The target was a GyrI-like domain-containing protein from Bacillota.

Target sequence: MESGKYLTFLIPHTTDAVQTAWKMCFSELEKLGYLFDKSRPIMERYRKTFVDRHYCELCVPILQFGFELLS

Starting antibody Fv, numbered sequentially along each chain: VH: QVQLQESGPGLVAPSQSLSITCTVSGFSLTSSDVNWVRQPPGKGLEWLGMINSDGRTSYNSALKSRLSISKDNSKSQVFLKMNSLHTDDTARYYCAREVLPRFDYWGQGTTLTVSS VL: DIVLTQSPASLSASVGETVTITCRASGNVHYVLAWYQQKQGKSPQLLVYYADNLADGVPSRFSGSGSGTQYSLKINSLQPEDFGSYYCQHDLRLPSTFGGGTKLEIK

Predicted starting complex, target first:
Amino acid sequence: MESGKYLTFLIPHTTDAVQTAWKMCFSELEKLGYLFDKSRPIMERYRKTFVDRHYCELCVPILQFGFELLS
Amino acid sequence: QVQLQESGPGLVAPSQSLSITCTVSGFSLTSSDVNWVRQPPGKGLEWLGMINSDGRTSYNSALKSRLSISKDNSKSQVFLKMNSLHTDDTARYYCAREVLPRFDYWGQGTTLTVSS
Amino acid sequence: DIVLTQSPASLSASVGETVTITCRASGNVHYVLAWYQQKQGKSPQLLVYYADNLADGVPSRFSGSGSGTQYSLKINSLQPEDFGSYYCQHDLRLPSTFGGGTKLEIK
Repeated sequence: MESGKYLTFLIPHTTDAVQTAWKMCFSELEKLGYLFDKSRPIMERYRKTFVDRHYCELCVPILQFGFELLS
Repeated sequence: QVQLQESGPGLVAPSQSLSITCTVSGFSLTSSDVNWVRQPPGKGLEWLGMINSDGRTSYNSALKSRLSISKDNSKSQVFLKMNSLHTDDTARYYCAREVLPRFDYWGQGTTLTVSS
Repeated sequence: DIVLTQSPASLSASVGETVTITCRASGNVHYVLAWYQQKQGKSPQLLVYYADNLADGVPSRFSGSGSGTQYSLKINSLQPEDFGSYYCQHDLRLPSTFGGGTKLEIK
């Protein structure tokens, strides 16, 4: 996982939920006002503490945000 | 309204350098990415590279040694430079806006002919 | 690099027919697949993004579908203005790549 800022989605650890998160992640970035950093990969992350509770993560790399908020 | 417009030299000789300017309006280069794409006559689209809102660049690996992309946010201009031109570089060159993964607005393109 | 293979390379159809163009990726593009229309002498125009979202102003006779490595563009009730070339594009990661194109000719 490359260093930098990520928007991380905590999602149910099921095939359907993971597919839905992939399909909707850019709509969520747009809604929240984040820009996607295409130079780094989107990653699924399976940390033990979350998987034990039936969750996983979709980590979407983002660029620095703030320009639209200042205007 | 969002617009992009490319301008370039039209005709250049082999081994010379290309400079194409993409002038944008209706959006800020600090909140958008700009991609460069070319299309040789009668052929498909080839991605050349991009500059993101933060000014970082990425290039097509086959062309990376010859390409340079830069921008001037205050002038709303993005620049494509290519060195050591070959006749195979003859193409229409486009710039396109990207905010999220999609090229939603394209310029009309400018034709480069590389010929002795 | 993800390679996109479009089929067919060319297609002839009559007004009113339904046509389908396919795009196969060499790796999973996770719905980050766009379709562009390019009419002769013009720049490409976005038709579909994120596999199945129509861009603003695109007629509802166009639709996209697919997941993973296999995607399709469908044109229902073909119109004369639909003549031209169609390209798929993945934009999940760098480098972004385009399919080889499909030329649609009206009989």

All structures and binding outcomes described here were computed rather than measured.

## Design 1: heavy-chain 53 and 54

Heavy-chain Ser53 was changed to Ala and Asp54 to Gln. Both had grazed target Leu63, and the serine also Leu35. The design was predicted to rank far below the template, initially the starting antibody. No reliable pose emerged, and such slight original contacts did not explain the loss.

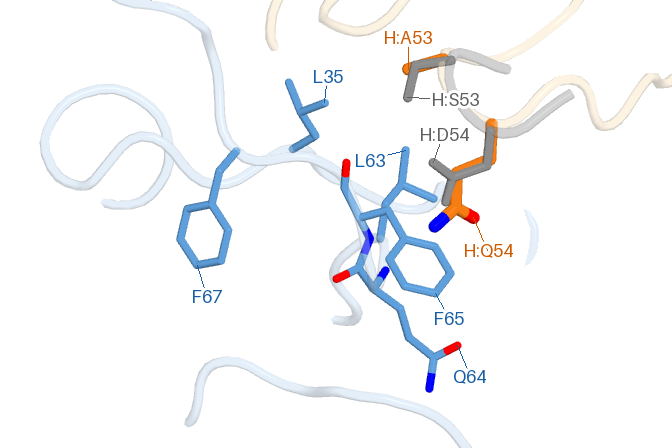
Heavy-chain Ser53 to Ala and Asp54 to Gln near target Leu35 and Leu63, with old side chains gray, new ones orange and target residues blue. Dashes in these pictures mark polar contacts in a single prediction; some don't hold up in repeat predictions, and the text doesn't count them.

## Design 2: light-chain 32 and 91

Light-chain Val32, which lay against target Phe26, became Ile, while Asp91, salt-bridged to target Lys38, became Ser. Together they were expected to make binding much weaker, and the antibody could not be placed with confidence. Losing the charge pair was a plausible cause, although neither substitution was tested alone.

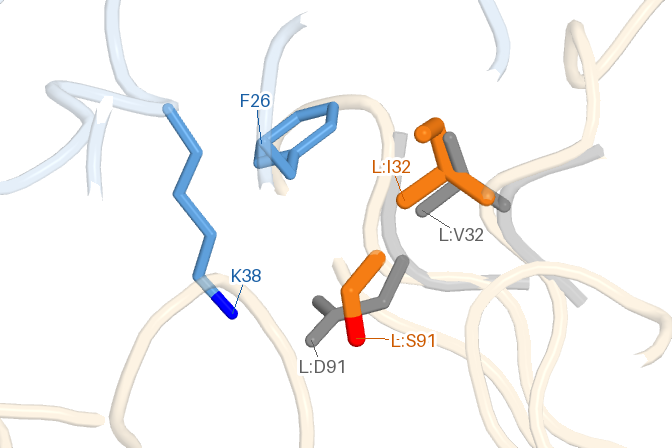
Light-chain Val32 to Ile and Asp91 to Ser, with target Phe26 and Lys38.

## Design 3: light-chain 31

Light-chain Tyr31, resting on target Trp22 and Lys23, was replaced by Glu. This sharply lowered predicted affinity and left the pose uncertain. An acid might have paired with the lysine, but probably could not replace a flat ring against the tryptophan.

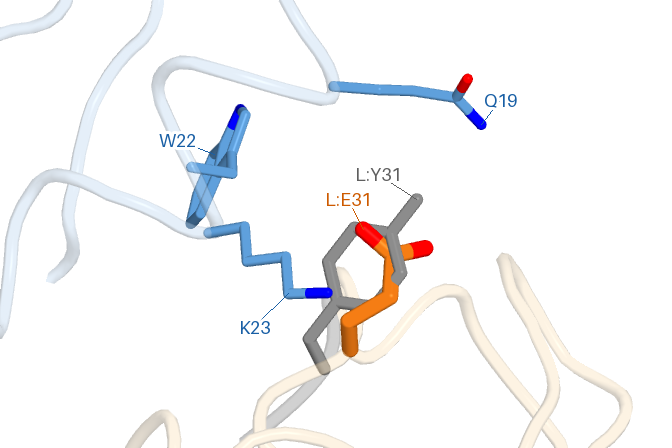
Light-chain Tyr31 to Glu, with target Trp22 and Lys23.

## Design 4: heavy-chain 98

Heavy-chain Glu98, which packed against target Lys38 and formed a salt bridge with it, was shortened to Asp. The modelled outcome was a loss of engagement, with no dependable pose. Since the charge was preserved, the missing methylene suggested that reach mattered here.

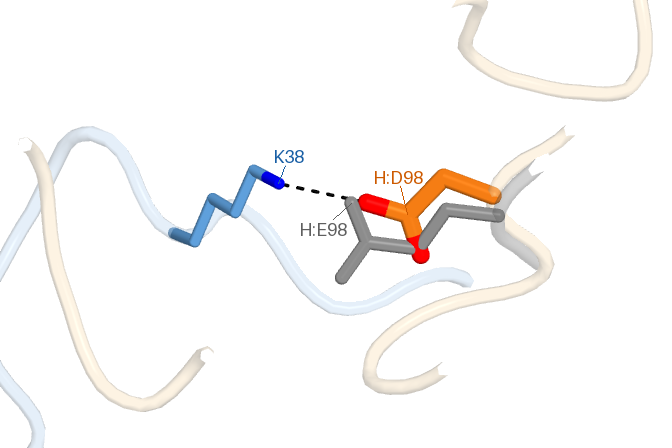
Heavy-chain Glu98 to Asp, with target Lys38.

## Design 5: light-chain 30

Light-chain His30, which sat against target Trp22, became Leu. Computed binding came out far weaker than for the template, and no convincing complex formed. The planar, polar imidazole may have suited the indole better than a branched aliphatic group did.

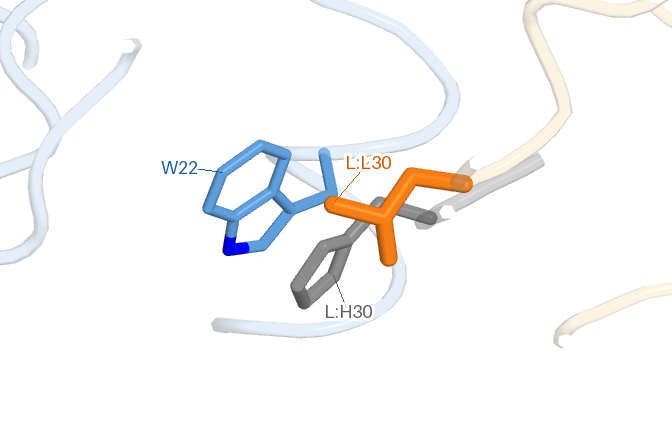
Light-chain His30 to Leu, with target Trp22.

## Design 6: light-chain 31

Light-chain Tyr31, packed against target Trp22 and Lys23, was changed to Phe. In silico, affinity barely moved, and tyrosine was retained. Phenylalanine kept both contacts and added target Gln19, while heavy-chain Leu100 reached target Phe26. The hydroxyl thus appeared dispensable provided the ring remained.

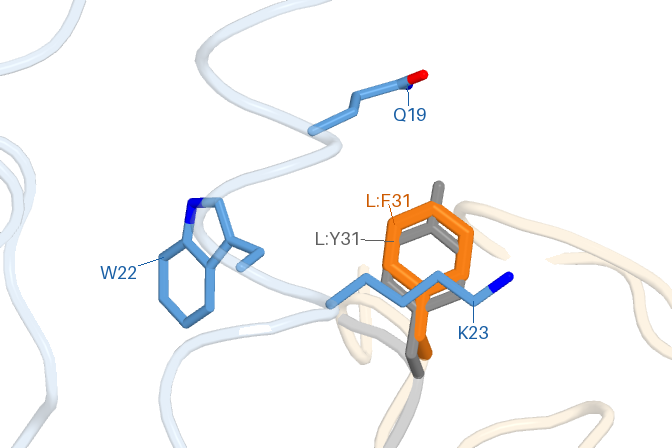
Light-chain Tyr31 to Phe, with target Gln19, Trp22 and Lys23.

## Design 7: heavy-chain 35 and light-chain 30

Heavy-chain Asn35, which brushed target Lys38, became Tyr, and light-chain His30, on target Trp22, became Gly. The binder was predicted to rank far below the template and had no well-defined pose. Either crowding near the lysine or removal of the imidazole could have been responsible.

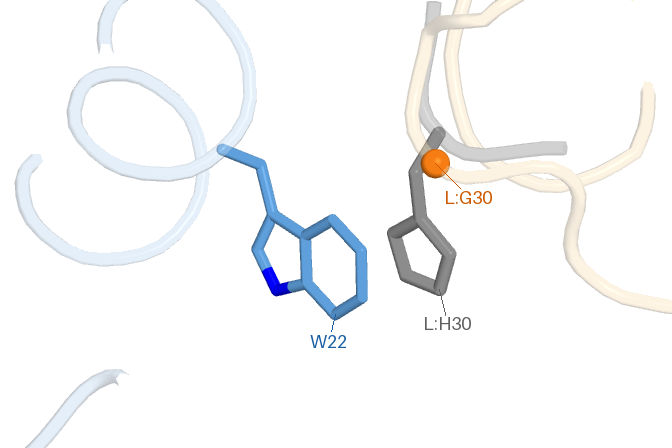
Light-chain His30 to Gly, with target Trp22.

## Design 8: light-chain 32 and 50

Light-chain Val32 was changed to Ala and Tyr50 to His; both had packed against target Phe26. The pair was expected to make little difference to binding and was not adopted. Both new residues still contacted Phe26, suggesting that this patch tolerated smaller partners.

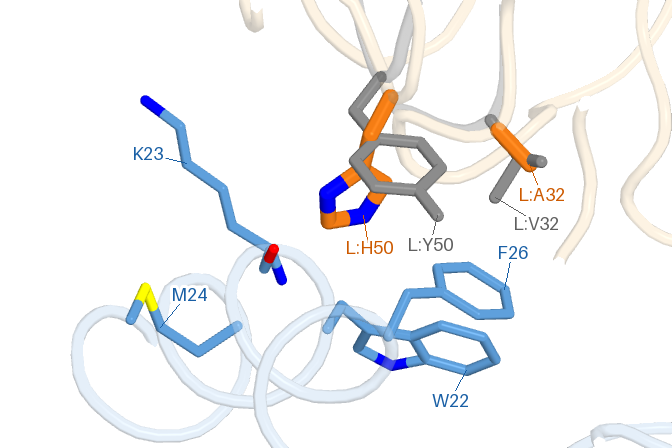
Light-chain Val32 to Ala and Tyr50 to His, around target Phe26.

## Design 9: light-chain 31

Light-chain Tyr31, the partner of target Trp22 and Lys23, was replaced by Leu. Predicted affinity fell steeply, and the binding mode was unresolved. Taken with the Glu and Phe variants, this implied a need for an aromatic ring rather than hydrophobicity alone.

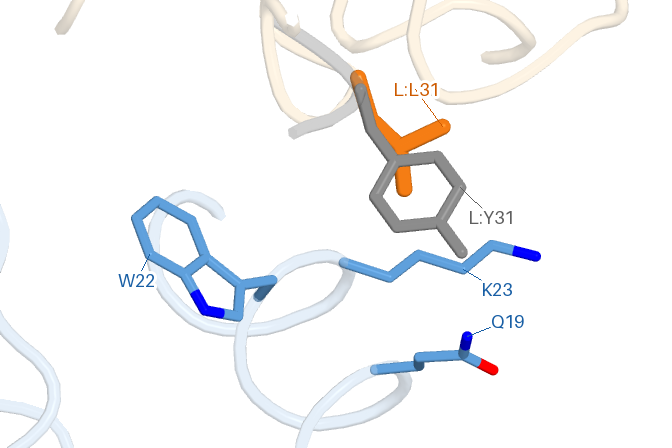
Light-chain Tyr31 to Leu, with target Trp22 and Lys23.

## Design 10: heavy-chain 33 and 101

Heavy-chain Asp33, lightly touching target Phe36 and Leu63, became Glu, and Pro101, packed against target Phe26 and Phe36, became Gly. The modelled outcome was an improvement, and this design became the template.

Glu33 additionally brushed target Leu35 and Lys38, whereas Gly101 only grazed Phe26. Heavy-chain Ser31 and Val99 gained packing against target Phe67, and Ser53 hydrogen-bonded to the target backbone at Phe65, although Met50 loosened from Lys38. A longer acid and a more flexible CDR-H3 may have let the heavy chain settle against this target loop, but their contributions could not be separated.

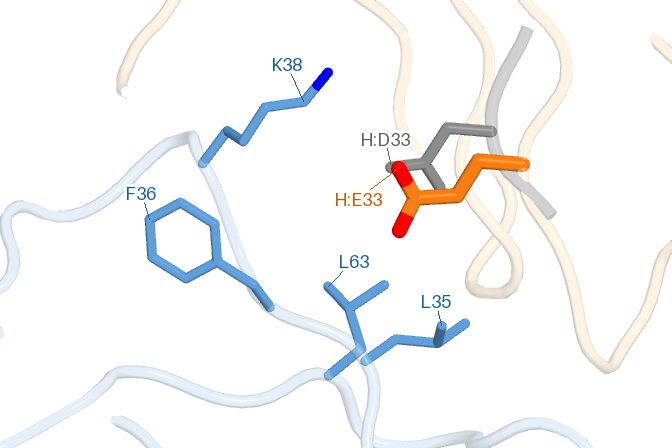
Heavy-chain Asp33 to Glu, with target Leu35, Phe36, Lys38 and Leu63.

## Design 11: heavy-chain 30 and 102

Heavy-chain Thr30, skimming target Phe65 and Gly66, became Asn, and Arg102, salt-bridged to target Glu30, became His. Computed binding came out far weaker than for the template. Neither replacement held a steady contact, and the heavy-chain Ser53 hydrogen bond disappeared. Histidine, shorter and mostly neutral, probably could not replace the arginine, though Asn30 may also have contributed.

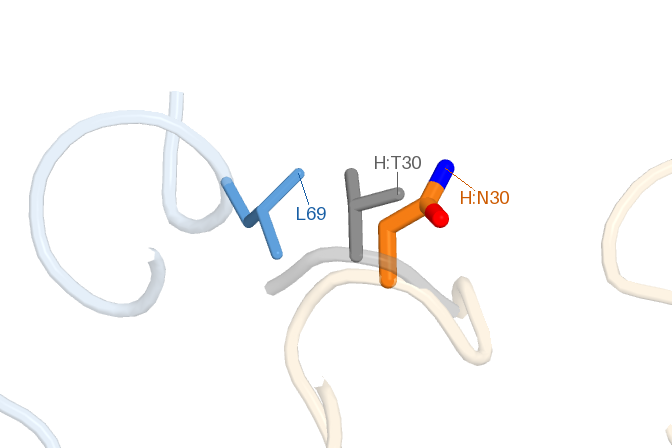
Heavy-chain Thr30 to Asn, with target Leu69.

## Design 12: heavy-chain 100

Heavy-chain Leu100, nestled among target Leu29, Glu30, Leu35 and Phe36, was changed to Ile. In silico, this lowered affinity. Isoleucine kept Leu29 and Phe36 and gained Phe26, but lost Glu30 and Leu35, while heavy-chain Val99 left target Phe67. Branching closer to the backbone apparently fitted this largely hydrophobic site less well.

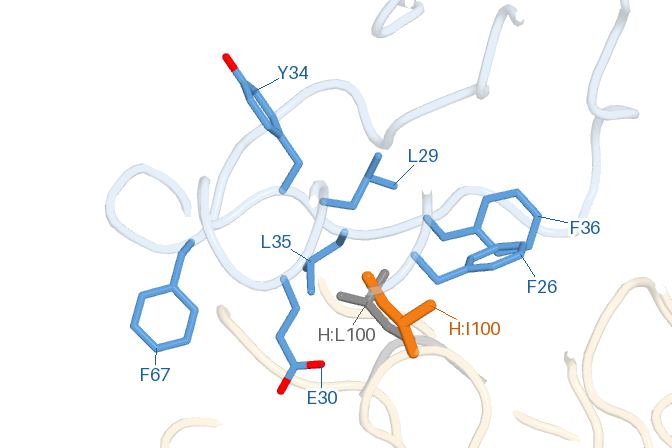
Heavy-chain Leu100 to Ile, with target Phe26, Leu29, Glu30, Leu35 and Phe36.

## Design 13: heavy-chain 50 and 53

Heavy-chain Met50, marginally touching target Lys38, became Asp, and Ser53, hydrogen-bonded to the backbone of target Phe65, became Tyr. The binder was predicted to rank far below the template. Asp50 gained a salt bridge with Lys38, and Tyr53 packed against target Leu35 and Leu63. However, the hydrogen bond was lost, as was packing by heavy-chain Ser31, Asn52 and Val99. The bulky ring may have displaced the target loop, or the extra acid may have repelled those already around Lys38.

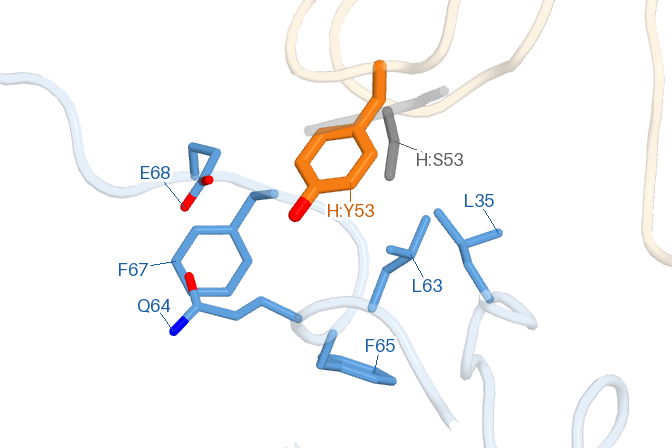
Heavy-chain Ser53 to Tyr, with target Leu35, Leu63, Phe65 and Phe67.

## Design 14: heavy-chain 58

Heavy-chain Ser58, which had no stable target contact, was replaced by His. This was expected to tighten binding and was carried into the template. Histidine only brushed target Ser39, but heavy-chain Met50 regained packing against target Lys38 and Asp54 packed against target Phe65. The benefit may therefore have been indirect, through better seating of CDR-H2.

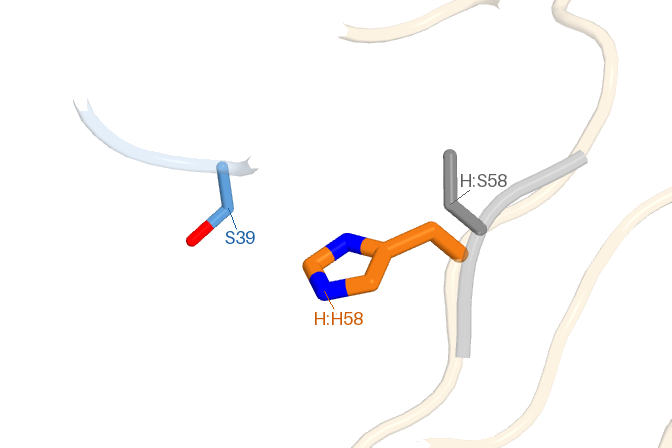
Heavy-chain Ser58 to His, with target Ser39.

## Design 15: light-chain 50

Light-chain Tyr50, which now packed against target Lys23 and Phe26 and hydrogen-bonded to the backbone of Trp22, became Ile. Predicted affinity rose, making this the new template. Isoleucine gave up the hydrogen bond but kept both packing contacts. A compact nonpolar group may have fitted the helix surface better, although the contacts alone did not explain the gain.

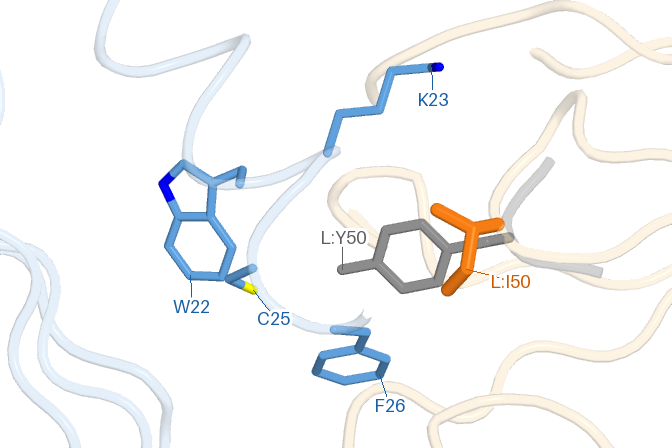
Light-chain Tyr50 to Ile, with target Trp22, Lys23 and Phe26.

## Design 16: light-chain 91

Light-chain Asp91, packed against and salt-bridged to target Lys38, was changed to Tyr. The modelled outcome was a loss of engagement. Tyrosine merely grazed target Phe26, Phe36 and Lys38, and despite new packing elsewhere, heavy-chain Ser31 and Ser53 lost their contacts with target Phe67 and Phe65. Like the earlier serine, tyrosine removed a charge that probably helped anchor the lysine.

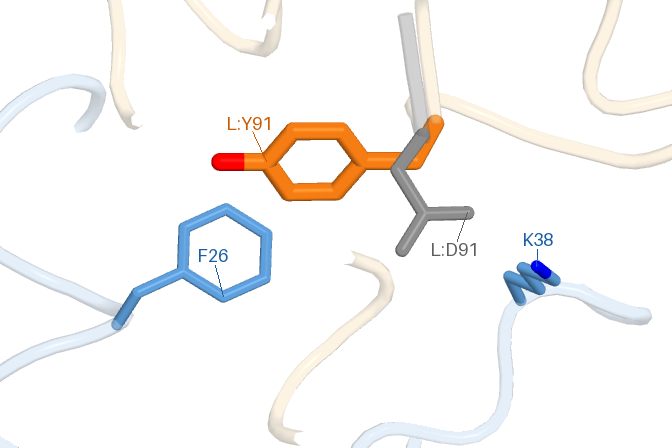
Light-chain Asp91 to Tyr, with target Phe26 and Lys38.

## Design 17: heavy-chain 100

Heavy-chain Leu100, by then contacting target Phe26, Leu29, Glu30, Leu35, Phe36 and Phe67, became Trp. Computed binding came out weaker than for the template. Tryptophan hydrogen-bonded to the backbone of target Tyr34 but lost Phe36 and Phe67, and heavy-chain Ser31, Glu33 and Ser53 also lost contacts. As with isoleucine, the site seemed to prefer the shape of leucine.

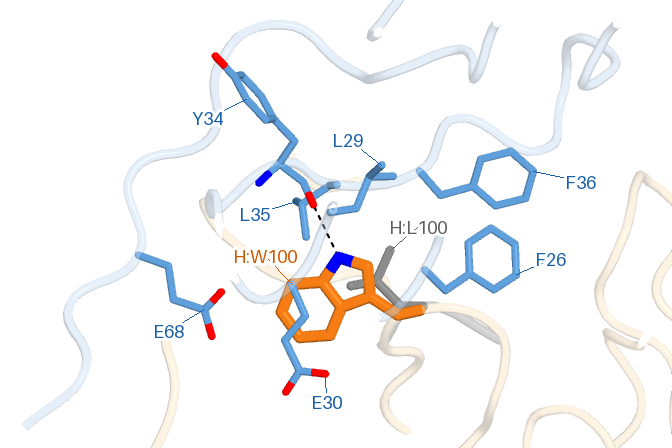
Heavy-chain Leu100 to Trp, with target Phe26, Leu29, Tyr34, Leu35 and Phe36.

## The resulting antibody and the target's preferences

Design 15 was the best overall, with a confidently modelled interface and far better predicted binding than the starting antibody. It carried heavy-chain Asp33 to Glu, Ser58 to His and Pro101 to Gly, together with light-chain Tyr50 to Ile.

Final sequence: VH: QVQLQESGPGLVAPSQSLSITCTVSGFSLTSSEVNWVRQPPGKGLEWLGMINSDGRTHYNSALKSRLSISKDNSKSQVFLKMNSLHTDDTARYYCAREVLGRFDYWGQGTTLTVSS VL: DIVLTQSPASLSASVGETVTITCRASGNVHYVLAWYQQKQGKSPQLLVYIADNLADGVPSRFSGSGSGTQYSLKINSLQPEDFGSYYCQHDLRLPSTFGGGTKLEIK

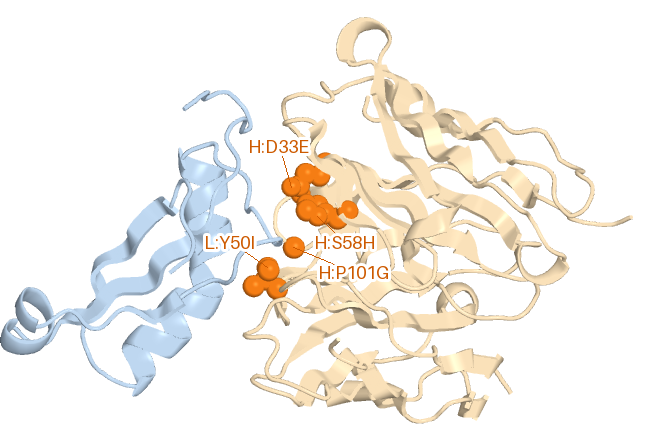
The final complex, with the target pale blue, the antibody pale orange and side chains differing from the start as orange spheres.

The predictions favored holding target Lys38 between heavy-chain Glu98 and light-chain Asp91, and placing heavy-chain Leu100 in the hydrophobic site around target Leu29, Leu35 and Phe36. At target Trp22 they favored light-chain His30 and an aromatic ring at light-chain 31, whereas Phe26 accepted a compact isoleucine at light-chain 50. Further salt bridges joined heavy-chain Arg56 and Arg102 to target Asp37 and Glu30, and light-chain Asp52 to target Lys23. The favored heavy chain combined Glu33 with Gly101, carried His58, and kept the small Ser53 against the target backbone at Phe65.

The predictions disfavored shortening or removing the acids at Lys38, placing non-aromatic residues against Trp22, and reshaping or enlarging heavy-chain Leu100. New salt bridges or hydrogen bonds did not pay off when they came at the expense of packing along the target loop from Leu63 to Phe67.